# Editing a minibinder against tRNA pseudouridine synthase C

The starting design was a 63-residue minibinder modelled against tRNA pseudouridine synthase C from Myxococcota, possibly a single domain of the enzyme. All structures and outcomes here are computed predictions, untested by experiment.

Target: MSPTIEVLYADDHVVVANKPSGMLVHRGWAQDKRTAMDEVRDAVGQRVHPLHRLDRGTSGALLFALDADVARDLAGAFERGEVGKRYVALVRGHLRRTGRLEHPVPSRERGPRVPAATSLRPIASSPHARCSLVEAQPHTGRLHQIRRHLKHLSHPIVGDVRYGDGRVNRHFREHHGLTRLALHAFALAFRHPQRGWLTVYAPLPPDLRMAWQALGVAPTDLESRANQPWTDDTPIATPDPPTPRCPP

Starting binder: MRYRLRQVRIRSFKLRIFRLVGKIETPRAEIEIHVDKRGIILLRIYDKDTNRAFLRFYRLEEE

The predicted pose of the binder on its target:
């Protein structure tokens, strides 16, 4: 039995799936593993059009269109920053700042820096380890944007192999059972062609829920947060980027 | 003696095989009721207060 993907919402125009961690959105180079696009196509029994991506290690809400006209309109909405994206992440340390971070990031692996903005706020601090849960709302869709922005604030995401700390990641893996990038897209809001604004909630997958419960940070209100808008335009002031050392 | 709707998981489905058979509208929610030839009931639910949209699948069963 092939693994199936959870479909959170679907109609004649769109499909929203809950992508598991470790799955690519669509094919790149010649790789033989099934992608989220493959799983969604099979789940709904028709061709789907990709509109955006989540990193391989990220879980959560992923939107596809079911026809070319809807795909064009929604792709434009993503490009114009008109899609609401909300994430929850477990970060190292206790983030104390709330507000909007504007900090340029590379456009591609070796590309020039381009504008990027993410609104951030702490949700919970662990009583058992030096980590905290943070809500993130990216206003742009740059490669690894949330991961880079949280590293820039010296609060890298736990389980992040590229922007985190190997010693910290090993500690959380060995002592708290957290073996993946601790980043989940829990809500996606967009303008549906017939219904206007829709919000689709993606529940935490068991791997995050269990680890976060053990750490005393599992949110009890994540679904209700998805139902309520969040806007915070208070700037987060940052210095020029240092070469950070990973604290303990 | 009685019937109930039991929520089920559908591993694979084709949206076009579900037929709209009814719509319930309340001040809080809009619910489209769809069925397929197997008797699976798909509810497409829209919460007007939160703009939340989601699906539920059910099968009618005898108790």
């Amino acid at each position: 039995m092939s693994p199936t993907i959870e479909v959170l919402y679907a109609d004649d125009h769109v499909v929203v799936a809950n992508k598991p961690s470790g799955m690519l959105v669509h094919r790149g180079w010649a790789q033989d593993k099934r992608t989220a696009m493959d799983e969604v196509r099979d789940a709904v029994g028709q061709r789907v059009h990709p509109l955006h991506r989540l990193d391989r290690g990220t879980s959560g809400a992923l939107l596809f269109a079911l026809d070319a006209d809807v795909a064009r309109d929604l792709a434009g909405a993503f490009e114009r920053g008109e899609v609401g994206k909300r994430y929850v992440a477990l970060v190292r340390g206790h983030l104390r700042r709330t507000g909007r971070l504007e900090h340029p990031v590379p456009s591609r692996e070796r590309g020039p820096r381009v504008p990027a903005a993410t609104s951030l706020r702490p949700i919970a601090s662990s009583p058992h380890a030096r980590c905290s849960l943070v809500e993130a709302q990216p206003h742009t869709g740059r490669l690894h944007q949330i991961r880079r922005h949280l590293k820039h604030l010296s609060h890298p995401i736990v389980g992040d192999v590229r922007y985190g700390d190997g010693r910290v990641n090993r500690h959380f893996r060995e002592h708290h059972g957290l073996t993946r990038l601790a980043l989940h897209a829990f809500a996606l809001a967009f303008r549906h062609p017939q219904r206007g604004w829709l919000t689709v909630y993606a529940p935490l997958p068991p791997d995050l829920r269990m680890a976060w419960q053990a750490l005393g940070v599992a949110p009890t209100d994540l679904e209700s947060r998805a139902n309520q808008p969040w806007t915070d335009d208070t700037p987060i002031a940052t210095p020029d980027p240092p070469t950070p050392r990973c604290p303990p | 003696m009685r019937y109930r709707l039991r929520q089920v998981r559908i591993r694979s489905f084709k949206l076009r095989i579900f037929r709209l058979v009814g719509k319930i509208e309340t001040p809080r929610a809009e619910i489209e009721i769809h069925v397929d030839k197997r008797g699976i009931i798909l509810l497409r639910i829209y919460d007007k207060d939160t703009n939340r949209a989601f699906l539920r699948f059910y099968r009618l069963e005898e108790e």

The binder's fifth strand lay along a target strand, with Asn51 and Ala53 making backbone hydrogen bonds to target Thr199. Binder Arg44, Ala53 and Leu55 gathered around target Tyr9, while binder Glu30 and Glu32 formed salt bridges with target Arg195. A binder loop spanning Phe13 to Leu15 rested against target Val7, Gly45 and Ala10.

Each candidate was made by editing the best binder so far, called the template.

## Candidate 1

With serine 12 to arginine and glutamate 30 to aspartate, the binder was predicted to bind more avidly. Asp30 kept the salt bridge to target Arg195, Arg12 only grazed target Thr4, Asp42 and Ala43, and binder Leu15 gained a backbone hydrogen bond with target Val44. A positive charge near Asp42 may have helped, but neither edit was tested alone. Both were carried forward.

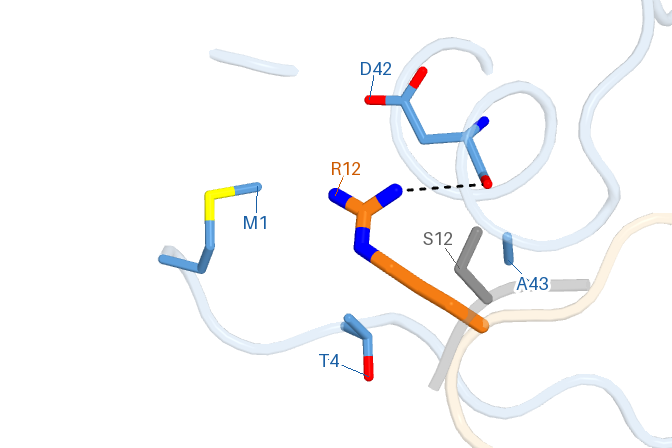
Serine 12 to arginine near target Thr4, Asp42 and Ala43, with the old side chain gray, the new one orange and target residues blue. These views use one predicted model apiece and draw its polar contacts as dashes; only those that persist from model to model count as bonds in the text.

## Candidate 2

Arginine 16 to serine, arginine 44 to histidine and leucine 55 to isoleucine brought a large predicted loss in binding. No reliable complex emerged, so the template stood. In it, Arg16 and Arg44 hydrogen-bonded to the target backbone at Gly45 and Ala10, respectively, and the replacements may have missed those bonds.

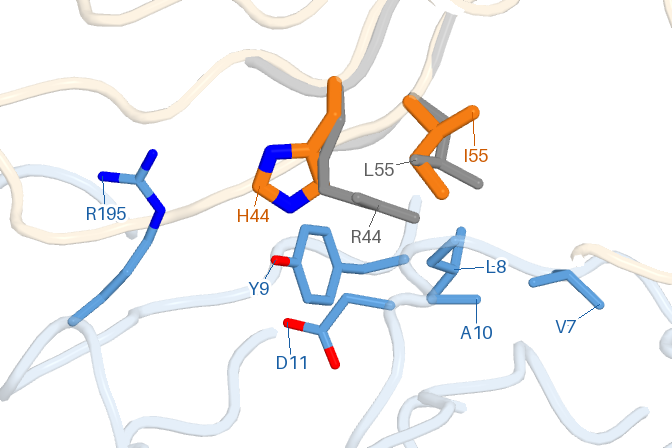
Leucine 55 to isoleucine and arginine 44 to histidine, overlaid on the template's pose near target Tyr9 and Ala10.

## Candidate 3

Phenylalanine 13 to methionine, leucine 15 to tyrosine and arginine 44 to glutamine were together strongly affinity-reducing in the model, leaving the binder's position uncertain. The template's Phe13 and Leu15 nestled against target Val7, Ala10 and Val44. This nonpolar patch may have been a poor match for flexible methionine or bulkier, more polar tyrosine.

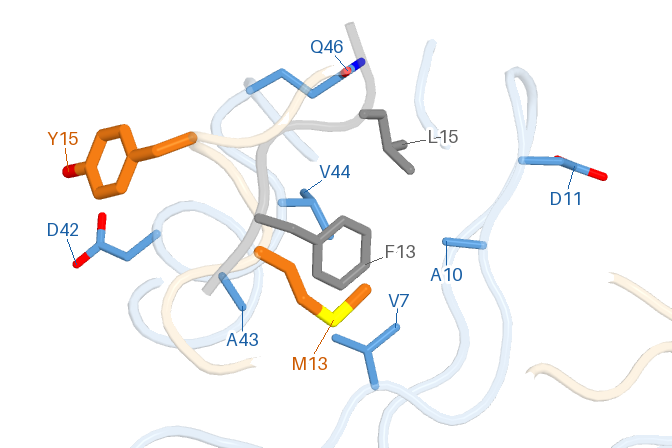
Phenylalanine 13 to methionine and leucine 15 to tyrosine, overlaid near target Val7, Ala10 and Val44.

## Candidate 4

The variant with arginine 44 to serine and arginine 52 to aspartate was a far weaker predicted binder, without a dependable placement. Binder Arg52 had formed a salt bridge with target Glu223 and a hydrogen bond with target Asn227. Aspartate would bring a like charge toward that glutamate, although Ser44 may also have contributed.

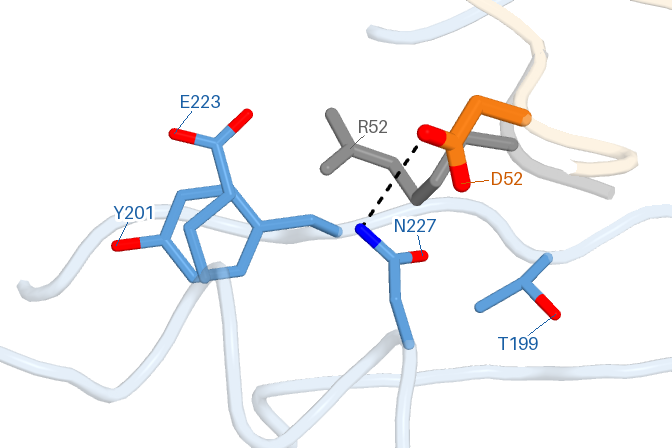
Arginine 52 to aspartate, with target Thr199, Tyr201, Glu223 and Asn227.

## Candidate 5

For lysine 14 to glycine with arginine 52 to leucine, predicted affinity stayed about level, and the template was retained. Leu52 still touched target Thr199 and Asn227 but lost Tyr201 and the Glu223 salt bridge. Binder Gly14 and Arg16 gained hydrogen bonds to target Ala43 and Gln46, while binder Phe13 lost one to target Val44. The salt bridge thus seemed dispensable, or at least open to compensation.

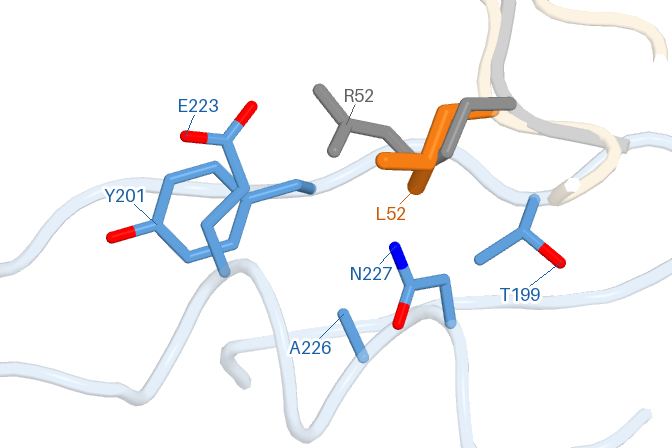
Arginine 52 to leucine, with target Thr199, Glu223 and Asn227.

## Candidate 6

With arginine 44 to histidine and phenylalanine 54 to tyrosine, the binder was expected to bind far less avidly. It could not be placed reliably. Since Phe54 had only brushed target Leu8 and Tyr9, suspicion fell more on His44, whose ring may have been unable to bond to the backbone of target Ala10.

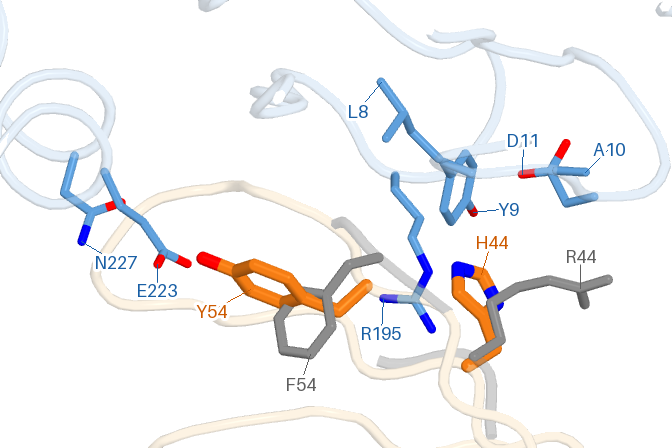
Arginine 44 to histidine and phenylalanine 54 to tyrosine, overlaid near target Leu8, Tyr9 and Ala10.

## Candidate 7

The computed consequence of arginine 12 to tryptophan, arginine 52 to histidine and alanine 53 to phenylalanine was a large loss, with no convincing complex. Binder Ala53 had tucked its methyl group against target Tyr9 and Leu198. A phenyl ring there could have pried the paired strands apart.

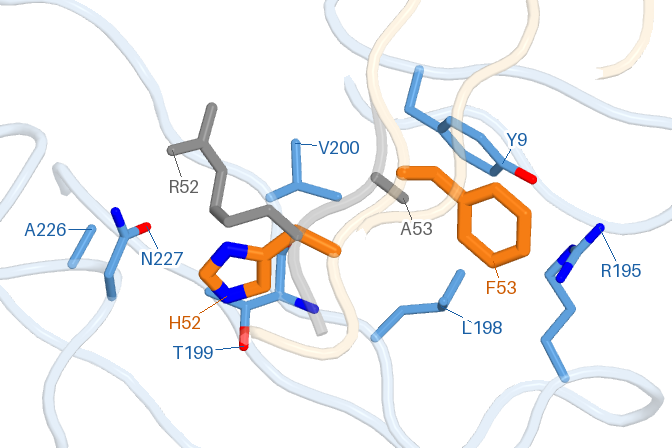
Arginine 52 to histidine and alanine 53 to phenylalanine, overlaid near target Tyr9, Leu198 and Thr199.

## Candidate 8

Lysine 14 to glycine, threonine 50 to glutamine and leucine 55 to valine together reduced predicted affinity. Val55 added a backbone hydrogen bond with target Leu8, and Gln50 kept contact with target Asn227. However, binder Asp30 lost its salt bridge to target Arg195, binder Arg52 left target Tyr201, and binder Phe13 lost its bond to target Val44. These losses may have outweighed the gains.

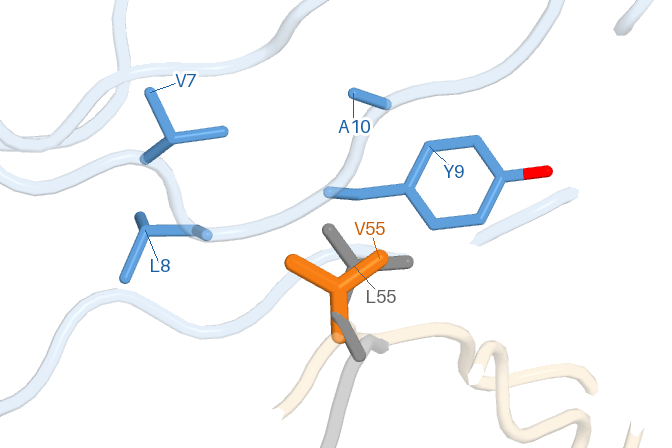
Leucine 55 to valine, with target Leu8, Tyr9 and Ala10.

## Candidate 9

For tyrosine 46 to glutamine, alanine 53 to methionine and phenylalanine 54 to tyrosine, predicted affinity fell steeply, and no clear binding mode remained. Gln46 removed a ring that had lain against target Arg195 and Leu198, while Met53 put bulk beside the strand pairing. Either could have disrupted the interface.

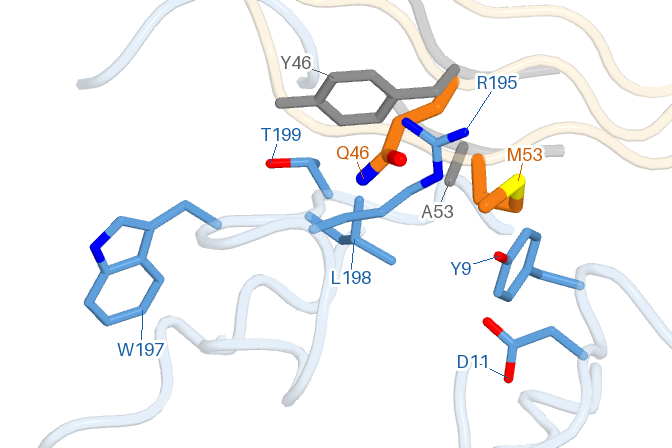
Alanine 53 to methionine and tyrosine 46 to glutamine, overlaid near target Tyr9, Arg195 and Leu198.

## Candidate 10

With arginine 11 to alanine and arginine 16 to tyrosine, the binder was predicted to bind much less avidly, and its placement was doubtful. Arg11 had leaned on target Thr4, and Arg16 had bonded to the backbone of target Gly45. Such modest contacts did not readily explain so large a loss.

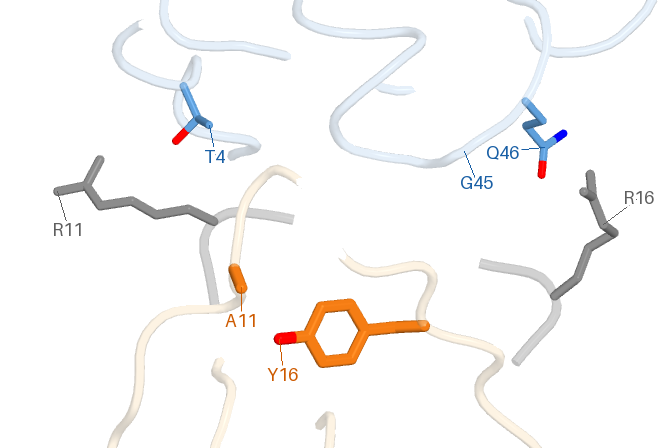
Arginine 11 to alanine and arginine 16 to tyrosine, overlaid near target Thr4, Gly45 and Gln46.

## Candidate 11

Arginine 12 to glutamate, phenylalanine 13 to tyrosine and arginine 52 to proline gave a large predicted loss and no trustworthy complex. Proline lacks a backbone amide hydrogen and suits strands poorly, so it may have distorted the pairing with target Thr199. Glu12 might also have repelled target Asp42.

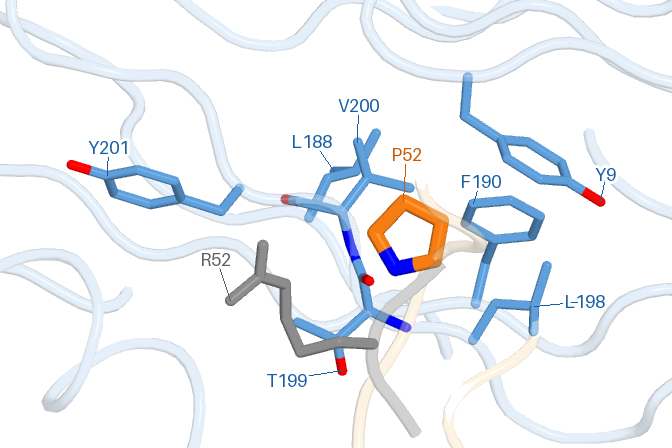
Arginine 52 to proline, overlaid near target Leu198, Thr199 and Tyr201.

## Candidate 12

Asparagine 51 to glutamine with alanine 53 to valine was computed to be sharply affinity-reducing, leaving the complex unresolved. Both positions had made backbone bonds to target Thr199. Even valine may have been too large at 53, though Gln51 could also have disturbed packing against target Trp197.

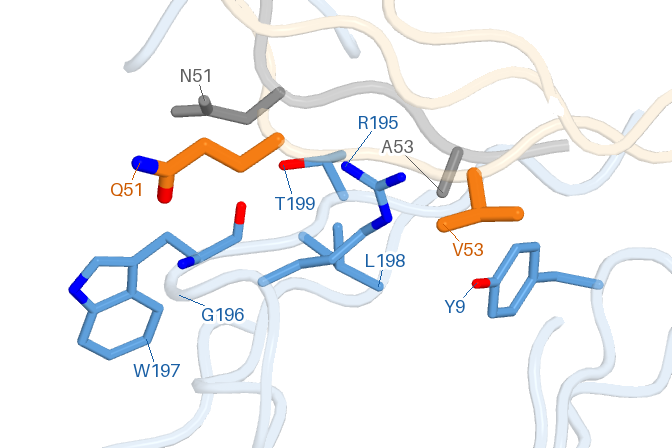
Alanine 53 to valine and asparagine 51 to glutamine, overlaid near target Tyr9, Trp197 and Thr199.

## Candidate 13

Aspartate 30 to serine, arginine 44 to glutamate and arginine 52 to proline made a much weaker predicted binder, with no credible pose. The edits removed a partner of target Arg195, placed an acid near target Asp11 and put proline in the pairing strand. Any of these could have been responsible.

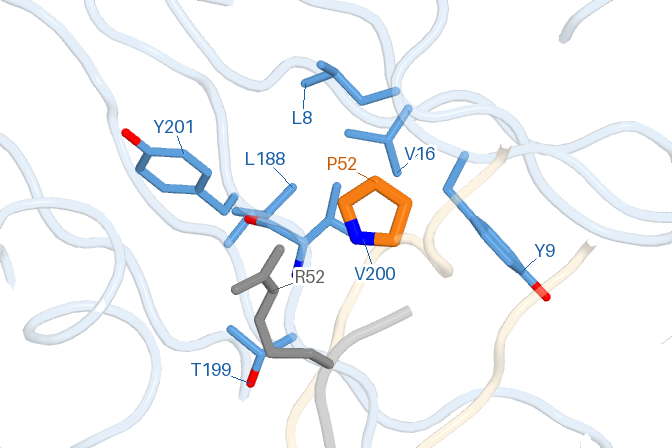
Arginine 52 to proline, overlaid near target Thr199, Val200 and Tyr201.

## Candidate 14

For arginine 12 to histidine, lysine 14 to tyrosine and leucine 15 to phenylalanine, modelled affinity fell greatly, and the binder found no definite position. Leu15 had fitted against target Ala10 and Val44, and three new rings may have crowded this loop.

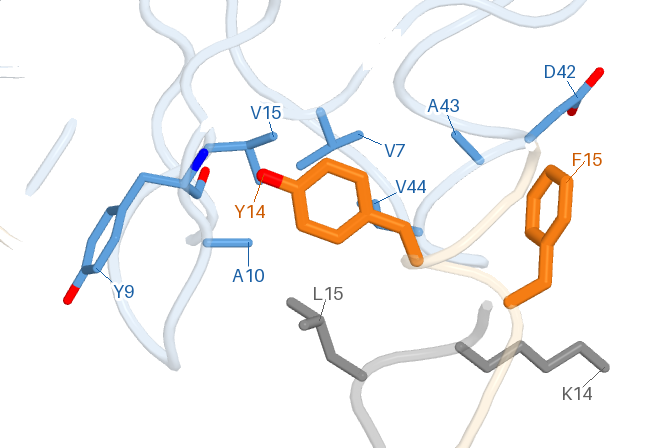
Leucine 15 to phenylalanine and lysine 14 to tyrosine, overlaid near target Ala10, Ala43 and Val44.

## Candidate 15

With arginine 12 to lysine and alanine 53 to threonine, the binder was expected to bind far less avidly, again without a reliable pose. Lysine preserved the charge at a peripheral position, making Thr53 the likelier cause, perhaps by crowding target Tyr9 and Leu198.

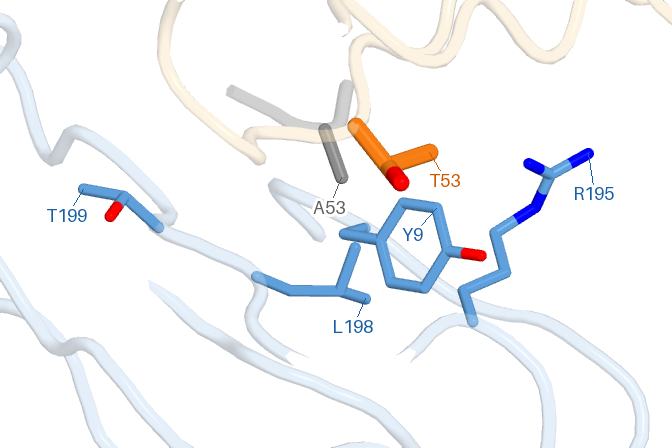
Alanine 53 to threonine, overlaid near target Tyr9, Leu198 and Thr199.

## Candidate 16

Arginine 44 to asparagine, tyrosine 46 to phenylalanine and leucine 55 to threonine brought a large predicted gain, and all three were kept. Asn44 lost contact with target Asp11 but still touched Tyr9 and bonded to the Ala10 backbone, so arginine was not essential. Phe46 added target Tyr9 to its contacts with Arg195 and Leu198.

Thr55 stayed against target Tyr9 and, like valine earlier, made a backbone bond with target Leu8. It also hydrogen-bonded to the backbone of target Ala10, presumably through its hydroxyl. Compact polar side chains may have suited this exposed strand, though no edit could be credited alone.

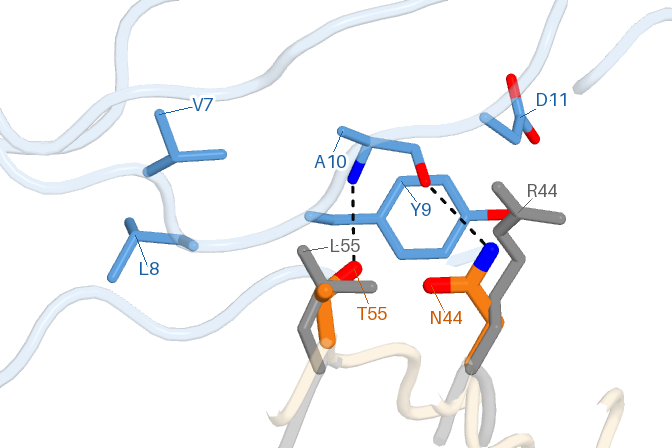
Leucine 55 to threonine and arginine 44 to asparagine, with target Leu8, Tyr9 and Ala10.

## What the target wants from a binder

Candidate 16 was the best design, with a confidently modelled interface and far better predicted binding than the start. It carried five new residues: Arg12, Asp30, Asn44, Phe46 and Thr55.

Final binder: MRYRLRQVRIRRFKLRIFRLVGKIETPRADIEIHVDKRGIILLNIFDKDTNRAFTRFYRLEEE

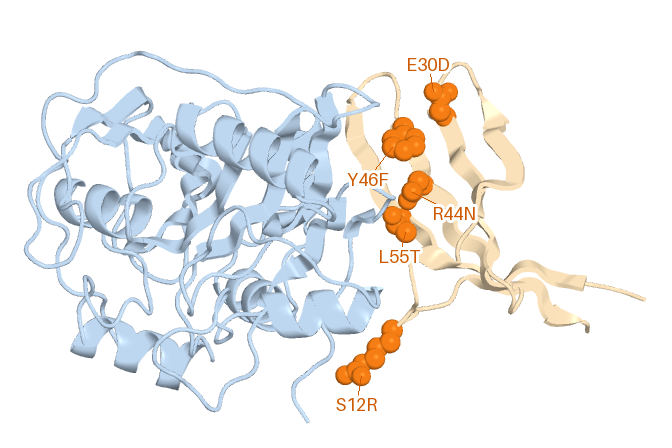
The final complex, with the target pale blue, the binder pale orange and side chains differing from the start as orange spheres.

The predictions favored a binder strand paired with target Thr199 through positions 51 and 53, and with target Leu8 through 55. Around target Tyr9, they favored alanine at binder position 53, an aromatic ring at 46, and asparagine at 44 with threonine at 55 to bond the target's Ala10 backbone. Acids at binder positions 30 and 32 engaged target Arg195, while binder Phe13 and Leu15, flanked by arginines, covered the nonpolar patch at target Val7 and Val44. Binder position 52 accepted arginine or, alongside Gly14, leucine.

The predictions disfavored residues larger than alanine at 53, proline or aspartate at 52, histidine at 44 and added rings in the loop. Because every candidate combined edits, each of these preferences remains an inference.